Antibody mutations at a helical site on charged multivesicular body protein 2b-B

A glutamine on a target helix sits at the heart of this site, with the antibody's heavy-chain loops gathered around it. The target is charged multivesicular body protein 2b-B from Bacteroidales, possibly a single domain of it. All structures and binding outcomes here come from computation, not measurement.

Target sequence: MKDYYFIMNAGVKAGGEITHAVLEGKIVSAPKGYDTFTGIEAAREKLACGNIRQQMEEFGIELEIVPVNTDFLLR

Starting antibody Fv: VH: EVQLVESGGGVVQPGRSLRLSCAASEFTFSDYGMHWVRQAPGKGLEWVALIFHRGGTTYYADSVKGRFTISRDNSKNTLYLQMNSLRAEDTAVYYCARNAYDRESGYFYIDVWGQGTTVTVSS VL: EIVMTQSPAFMSATPGDKVNISCKASQDVENEVNWYQQKPGEAAIFIIQESTIRRPGISPRFSGSGYGTDFTLTINNIESEDAAYYFCLQNYKFPFTFGGGTKVEIK

Backbone model:
């Protein structure tokens, strides 16, 4: 079974508002879509990329890996 | 024009320490991340470390982890590299460099380099 | 860590030549390869951004290409002032790594 993931601002898994996400390989605010990562290791690799890490530090953004499933999508 | 001036290089014995400084001018130092990069005699460039503008987050090359510490003092517009437990293979010209952000692409890169300061580690 | 294999290590060129310098990454780095020029006794300068984008003020004789793992810096109509040491850098993942460099001399 393949699991799919997004990368979004911290707090989304706990029911918080989506304010930032990774889209087209970079962090975007007020996102109108999300890059989808097949398997958690692909998401972890993207989160470790130098550009993403530098954006997190430069703009003070915390990210988390969010599972794509019916329960999250209904939020 | 943006200026980066390194100092503190010298000749030291293995196992000793040195502290390098990089004085920054003609830009808002506190808005930029900063790198150290080195070049051993007759060899290519090696990235050493990066520190972000807020001074809390640092990254290091594996070859220097645990021995070198990058730091900054934004009130003095100065970047530092504390080099402990120096080895012969640390012999190099050490450059400081500015980490710039391109708003169009969303990417960071090294855009401005200093002239370098020479560190020689020998018996 | 991502290894950048640069070739050749040295070349001698005649004015007017077209020169190609290769960097190959040990894994996919997308377009996150930058090129630098270091003339003798000078600080390195940034010439090609993100594999293909020439920096402002850099002669149009310089161009870059590549994506993924294979990257090339091209110098068209080489001139004596192009004698320098050239390096690629990947900034895709920490630790950032440089190619071994190419020393270009002009006959």
């Amino acid at each position: 079974m393949k699991d799919y993931y997004f990368i979004m601002n911290a707090g989304v898994k706990a029911g918080g508002e989506i304010t930032h996400a990774v889209l087209e390989g970079k962090i975007v605010s007020a996102p109108k879509g999300y890059d989808t990562f097949t398997g958690i290791e692909a998401a972890r690799e993207k989160l470790a990329c130098g550009n993403i890490r530098q954006q997190m530090e430069e703009f003070g953004i915390e990210l988390e890996i969010v599972p794509v499933n019916t329960d999250f999508l209904l939020r | 024009e943006v200026q980066l001036v390194e100092s503190g290089g010298g000749v030291v014995q293995p196992g000793r320490s040195l502290r390098l400084s990089c004085a920054a001018s003609e830009f808002t130092f506190s808005d930029y991340g900063m790198h150290w990069v080195r070049q051993a005699p007759g060899k290519g460039l090696e990235w050493v470390a990066l520190i972000f503008h807020r001074g809390g987050t640092t990254y290091y090359a594996d070859s220097v982890k645990g021995r070198f510490t990058i730091s900054r003092d934004n009130s003095k517009n100065t970047l530092y590299l504390q080099m402990n437990s120096l080895r012969a293979e640390d012999t190099a010209v050490y450059y400081c460099a500015r980490n710039a952000y391109d708003r169009e692409s969303g990417y960071f890169y090294i855009d401005v380099w200093g002239q370098g300061t020479t560190v020689t580690v020998s018996s | 860590e991502i290894v950048m294999t640069q070739s050749p290590a040295f070349m001698s060129a005649t004015p007017g030549d077209k020169v190609n310098i290769s960097c190959k990454a040990s894994q996919d780095v997308e377009n996150e390869v930058n090129w630098y020029q270091q003339k003798p006794g000078e600080a390195a300068i940034f010439i090609i951004q993100e594999s293909t984008i020439r920096r402002p003020g850099i002669s149009p004789r310089f161009s870059g290409s590549g994506y993924g793992t294979d990257f090339t810096l091209t110098i068209n109509n080489i001139e004596s002032e192009d004698a320098a040491y050239y390096f690629c850098l990947q900034n895709y993942k920490f630790p950032f790594t440089f190619g071994g460099g190419t020393k270009v001399e002009i006959k």

Numbering is sequential along each chain. H: marks heavy-chain residues, L: marks light-chain residues, and unprefixed residues are the target's. Initially, the central Gln54 hydrogen-bonds to H:Asn99 and lies against H:Phe52 and H:Phe108.

Trial 1 changes H:glutamate 104 to tyrosine, H:serine 105 to arginine and L:phenylalanine 94 to leucine. H:Glu104 grazes Lys26, the H:Ser105 backbone hydrogen-bonds to it, and L:Phe94 rests on Gly50. Predicted affinity decreases sharply. No reliable binding arrangement emerges, so contacts cannot identify the cause.

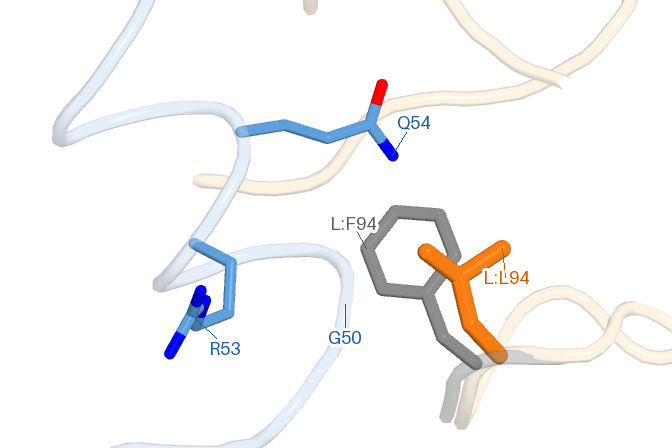
L:phenylalanine 94 (gray) to leucine (orange), overlaid on the earlier pose, with target Gly50, Arg53 and Gln54 in blue. Only one of the repeated predictions is pictured each time, with dashes for its possible hydrogen bonds; only those that persist from model to model count as bonds in the text.

Trial 2 changes H:phenylalanine 52 to leucine in CDR-H2, where the ring contacts Gln54 and Glu57. The modelled interaction gets stronger, making this the running best. Leucine keeps both contacts and adds Glu58, which gains hydrogen bonds from the H:His53 and H:Arg54 backbones. The smaller side chain may let the loop settle closer.

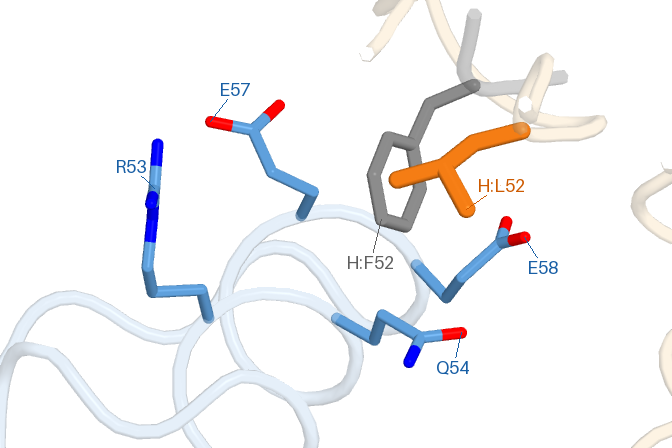
H:phenylalanine 52 to leucine, beside Gln54, Glu57 and Glu58.

Trial 3 changes H:glycine 55 to arginine and H:tyrosine 107 to glutamine. The glycine has no lasting contact, while the CDR-H3 tyrosine leans on Asn51. Predicted affinity increases, and both mutations carry forward. Arginine brushes Glu57 and glutamine stays against Asn51, which does little to explain the gain.

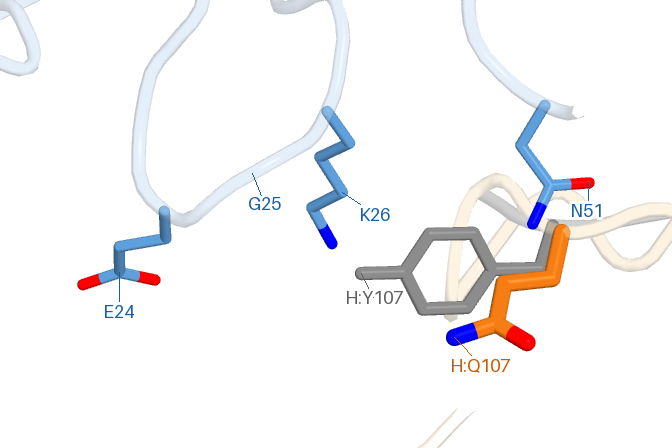
H:tyrosine 107 to glutamine, with Lys26 and Asn51.

Trial 4 changes L:glutamate 32 to glutamine, L:tyrosine 92 to histidine and L:phenylalanine 96 to proline. L:Glu32 hydrogen-bonds to Asn51, L:Tyr92 covers Cys49 and bonds backbone to backbone with Gly50, and L:Phe96 grazes Gln54. A much weaker binder is expected. Both hydrogen bonds and the Gln54 contact disappear, perhaps because CDR-L3 changes shape.

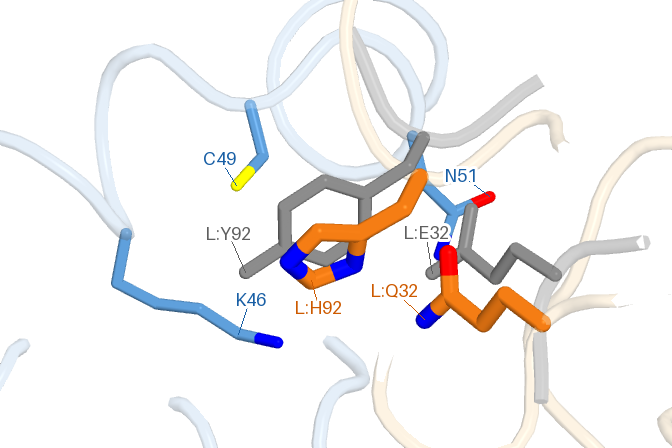
L:tyrosine 92 to histidine and L:glutamate 32 to glutamine, near Cys49 and Asn51.

Trial 5 changes L:lysine 93 to tyrosine, at a salt bridge with Glu45. Predicted affinity is essentially unchanged, so lysine stays. Tyrosine hydrogen-bonds to the Glu45 backbone and lies against Ala48 and Cys49, plausibly offsetting the lost charge pair.

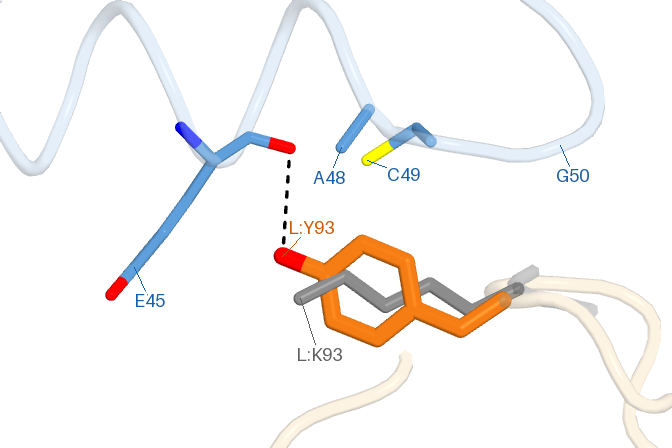
L:lysine 93 to tyrosine, with Glu45, Ala48 and Cys49.

Trial 6 changes H:leucine 50 to glutamine and H:histidine 53 to asparagine. Leucine touches Gln54, while histidine holds Glu58 through packing and hydrogen bonds. The modelled interaction gets weaker. H:Gln50 hydrogen-bonds to Gln54, but H:Asn53 keeps only the backbone bond to Glu58. The new polar contact apparently fails to repay the losses.

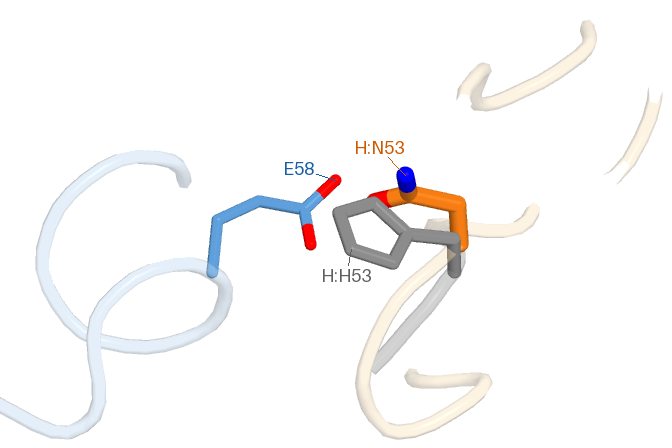
H:histidine 53 to asparagine, beside Glu58.

Trial 7 changes H:leucine 52 to histidine and H:phenylalanine 108 to isoleucine. Both original residues contact Gln54 and Glu58, and the CDR-H3 phenylalanine also covers Gln55 and bonds to Asn51 through its backbone. The variant is far inferior by the score. Its placement is uncertain, possibly because packing around Gln54 is disturbed from both loops.

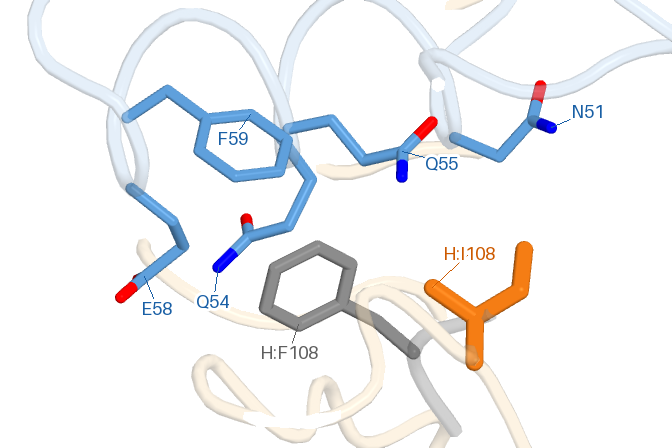
H:phenylalanine 108 to isoleucine, with Gln54, Gln55 and Glu58.

Trial 8 changes H:leucine 52 to lysine, against Gln54, Glu57 and Glu58, and L:tyrosine 92 to phenylalanine, against Cys49 and Gly50. Predicted affinity decreases steeply. Although lysine offers a positive charge to the nearby glutamates, no dependable complex emerges, and the two effects cannot be separated.

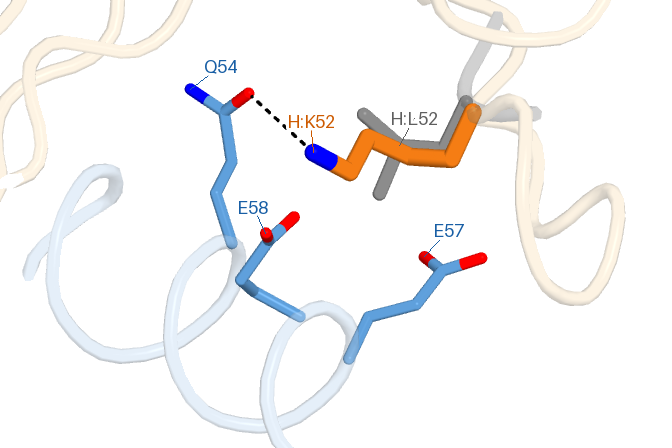
H:leucine 52 to lysine, with Gln54, Glu57 and Glu58.

Trial 9 changes H:tyrosine 59 to methionine and L:phenylalanine 94 to leucine. Tyrosine rests on Arg53, and phenylalanine on Gly50 and Gln54. The modelled interaction gets much weaker. Methionine merely skims Glu57 and leucine skims Arg53, suggesting that one or both rings supply needed surface.

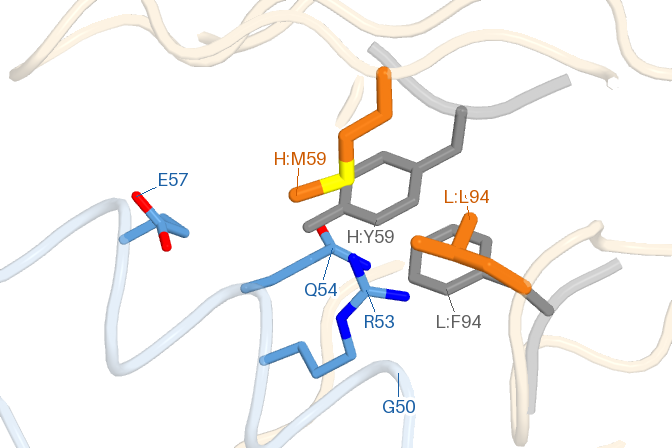
L:phenylalanine 94 to leucine and H:tyrosine 59 to methionine, around Gly50, Arg53 and Glu57.

Trial 10 changes only H:phenylalanine 108 to leucine, where the ring spans Gln54, Gln55 and Glu58. This is expected to be a weaker binder. Leucine retains the glutamines but misses Glu58, so the ring's reach probably matters.

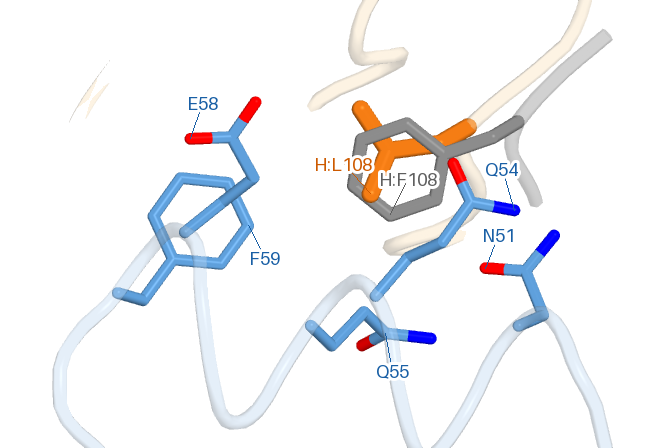
H:phenylalanine 108 to leucine, with Gln54, Gln55 and Glu58.

Trial 11 changes H:leucine 52 to isoleucine, H:arginine 54 to lysine and H:tyrosine 59 to arginine. Leucine contacts Gln54, Glu57 and Glu58, arginine hydrogen-bonds to Glu58 and Phe59, and tyrosine meets Arg53. Predicted affinity decreases greatly. Isoleucine hardly reaches the helix, lysine loses those hydrogen bonds, and H:Arg59 pairs with Glu57 but approaches Arg53. Looser packing and charge repulsion may both contribute.

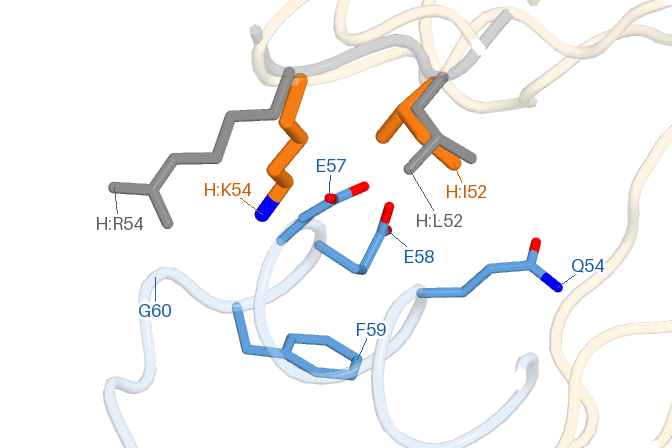
H:leucine 52 to isoleucine and H:arginine 54 to lysine, near Glu57, Glu58 and Phe59.

Trial 12 changes H:phenylalanine 108 to threonine, again over Gln54, Gln55 and Glu58. By the score, the result is far inferior. The antibody cannot be placed reliably. A small polar residue presumably preserves even less of the ring's packing than leucine does.

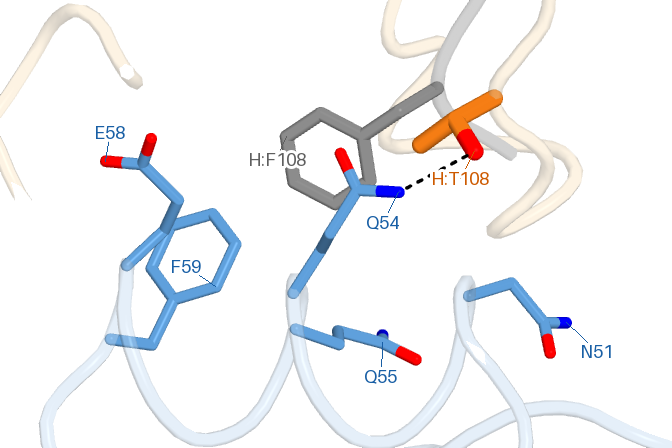
H:phenylalanine 108 to threonine, with Gln54, Gln55 and Glu58.

Trial 13 changes H:arginine 55 to leucine and L:lysine 93 to arginine. The former position brushes Glu57, and the latter forms the Glu45 salt bridge. The modelled interaction gets stronger, giving a new running best. Leucine lies against Glu57, which now hydrogen-bonds to the backbones of H:Arg54, H:Leu55 and H:Gly56, while some Glu58 contacts lapse. L:Arg93 bonds to the Glu45 backbone and touches Ala48. The cradle around Glu57 may explain the gain, though neither mutation is tested alone.

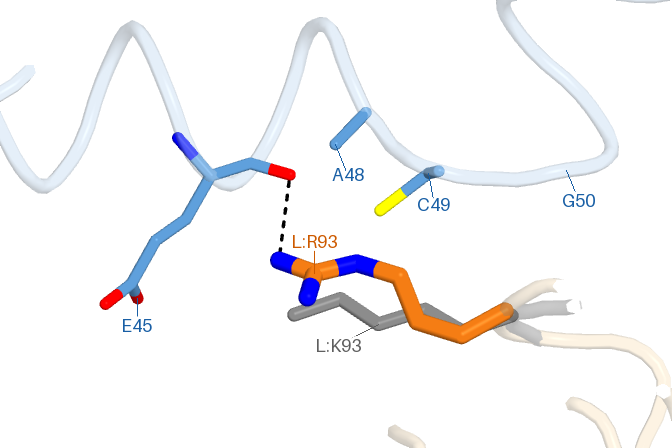
L:lysine 93 to arginine, beside Glu45 and Ala48.

Trial 14 changes H:leucine 52 to threonine, H:arginine 54 to asparagine and H:glycine 106 to tyrosine. Leucine contacts Gln54 and Glu57, arginine forms a salt bridge with Glu58, and glycine grazes Lys26, Asn51 and Gln55. Predicted affinity decreases markedly. Tyrosine gains packing against Lys26 and Val28, but losing the salt bridge, leucine's Gln54 contact and the H:Gly56 bond may outweigh that.

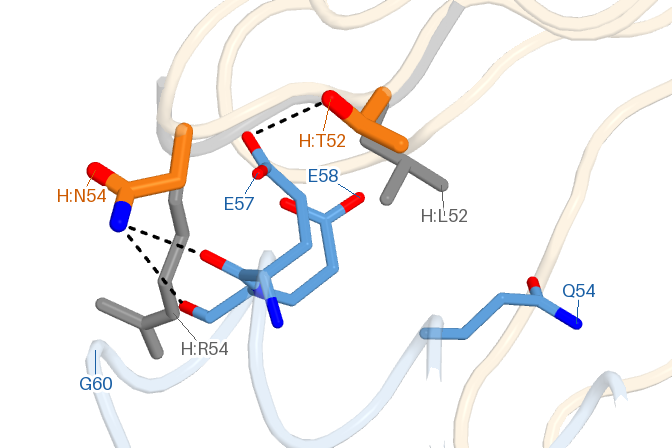
H:arginine 54 to asparagine and H:leucine 52 to threonine, with Gln54, Glu57 and Glu58.

Trial 15 changes H:serine 105 to arginine, H:phenylalanine 108 to methionine and L:arginine 93 to leucine. Serine skims Lys26, phenylalanine covers Asn51, Gln54, Gln55 and Glu58, and arginine meets Glu45 and Ala48. A far weaker binder is expected. H:Arg105 finds no lasting partner, L:Leu93 packs without the hydrogen bond, and methionine touches only Gly50 and Gln54. Given trials 10 and 12, removing the ring likely contributes.

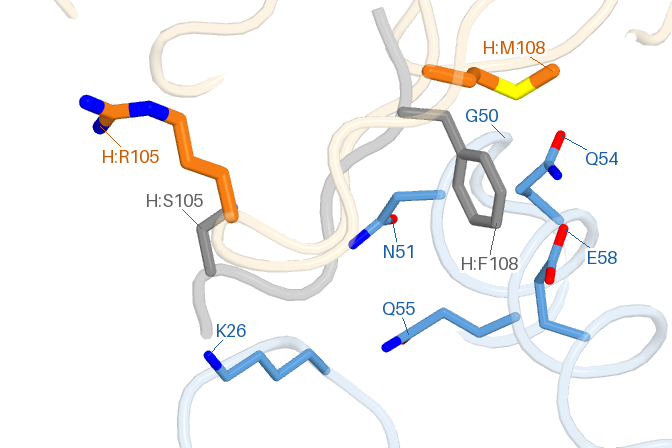
H:phenylalanine 108 to methionine and H:serine 105 to arginine, with Lys26, Gly50 and Gln54.

Trial 16 changes H:leucine 52 to arginine, H:tyrosine 59 to methionine and L:arginine 93 to leucine. Leucine contacts Gln54 and Glu57, tyrosine now only grazes Arg53, and arginine bonds to the Glu45 backbone. The modelled interaction gets much weaker. Methionine rests on Arg53 and L:Leu93 on Ala48 and Cys49. H:Arg52 gains a salt bridge with Glu57, but the H:Arg54 and H:Gly56 backbones release that glutamate, possibly a poor exchange.

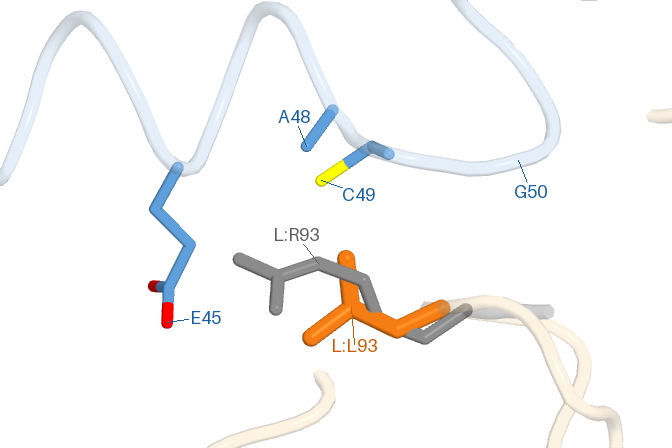
L:arginine 93 to leucine, near Glu45, Ala48 and Cys49.

Trial 17 changes H:serine 105 to tryptophan, L:glutamate 32 to glutamine and L:arginine 55 to glycine. Serine brushes Lys26, glutamate hydrogen-bonds to Asn51, and arginine has no persistent target contact. Predicted affinity increases, and all three mutations are kept. The tryptophan backbone bonds to Lys26, which also gains a salt bridge with L:Glu50. L:Gln32 scarcely reaches Asn51, but H:Gly106 and H:Gln107 now hydrogen-bond to it, while L:Gly55 stays unengaged. A resettling of CDR-H3 could explain the gain.

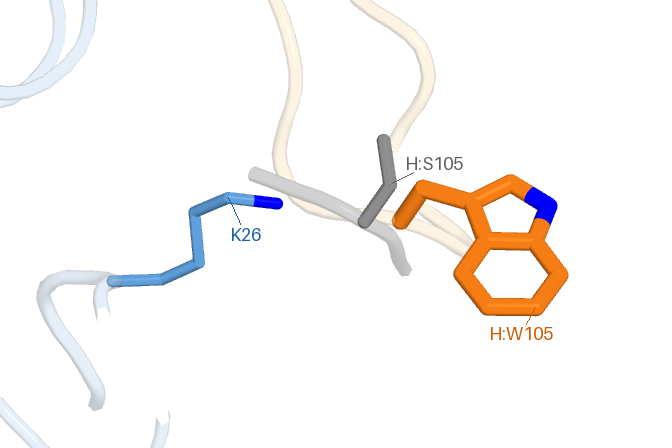
H:serine 105 to tryptophan, beside Lys26.

The trial 17 design is the overall best, with a confidently modelled interface, and is expected to bind far more strongly than the start. It carries H:Leu52, H:Leu55, H:Trp105, H:Gln107, L:Gln32, L:Gly55 and L:Arg93.

Final antibody Fv: VH: EVQLVESGGGVVQPGRSLRLSCAASEFTFSDYGMHWVRQAPGKGLEWVALILHRLGTTYYADSVKGRFTISRDNSKNTLYLQMNSLRAEDTAVYYCARNAYDREWGQFYIDVWGQGTTVTVSS VL: EIVMTQSPAFMSATPGDKVNISCKASQDVENQVNWYQQKPGEAAIFIIQESTIRGPGISPRFSGSGYGTDFTLTINNIESEDAAYYFCLQNYRFPFTFGGGTKVEIK

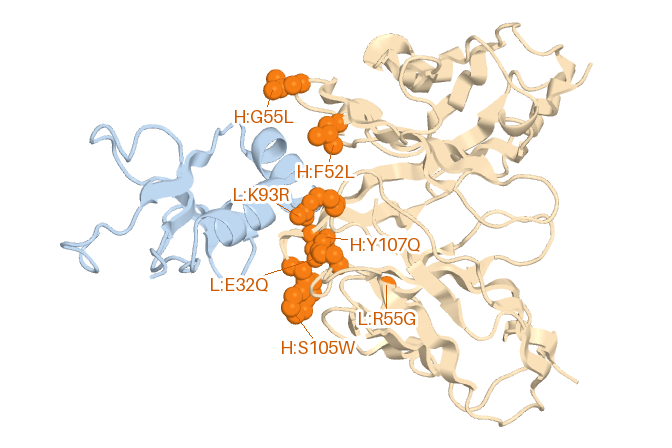
The final complex, with the target pale blue, the binder pale orange and side chains differing from the start as orange spheres.

The predictions favor hydrophobic packing against this polar helix, most clearly from the broad ring of H:Phe108 and from H:Leu52, both meeting Gln54. Around that core, the favored design offers CDR-H2 backbone hydrogen bonds to Glu57, a positive H:Arg54 to Glu58, polar CDR-H3 groups to Asn51 and Gln54, and acidic L:Glu30 and L:Glu50 to Lys46 and Lys26. Position L:93 accommodates lysine, tyrosine or arginine.

The firmest thing to avoid is shrinking H:Phe108. With evidence only from combined mutations, the predictions also disfavor polar, charged or beta-branched residues at H:52, and replacement of H:Arg54 or the aromatic H:Tyr59, L:Tyr92 and L:Phe94. An added salt bridge does not appear to compensate for disrupted packing or backbone hydrogen bonds.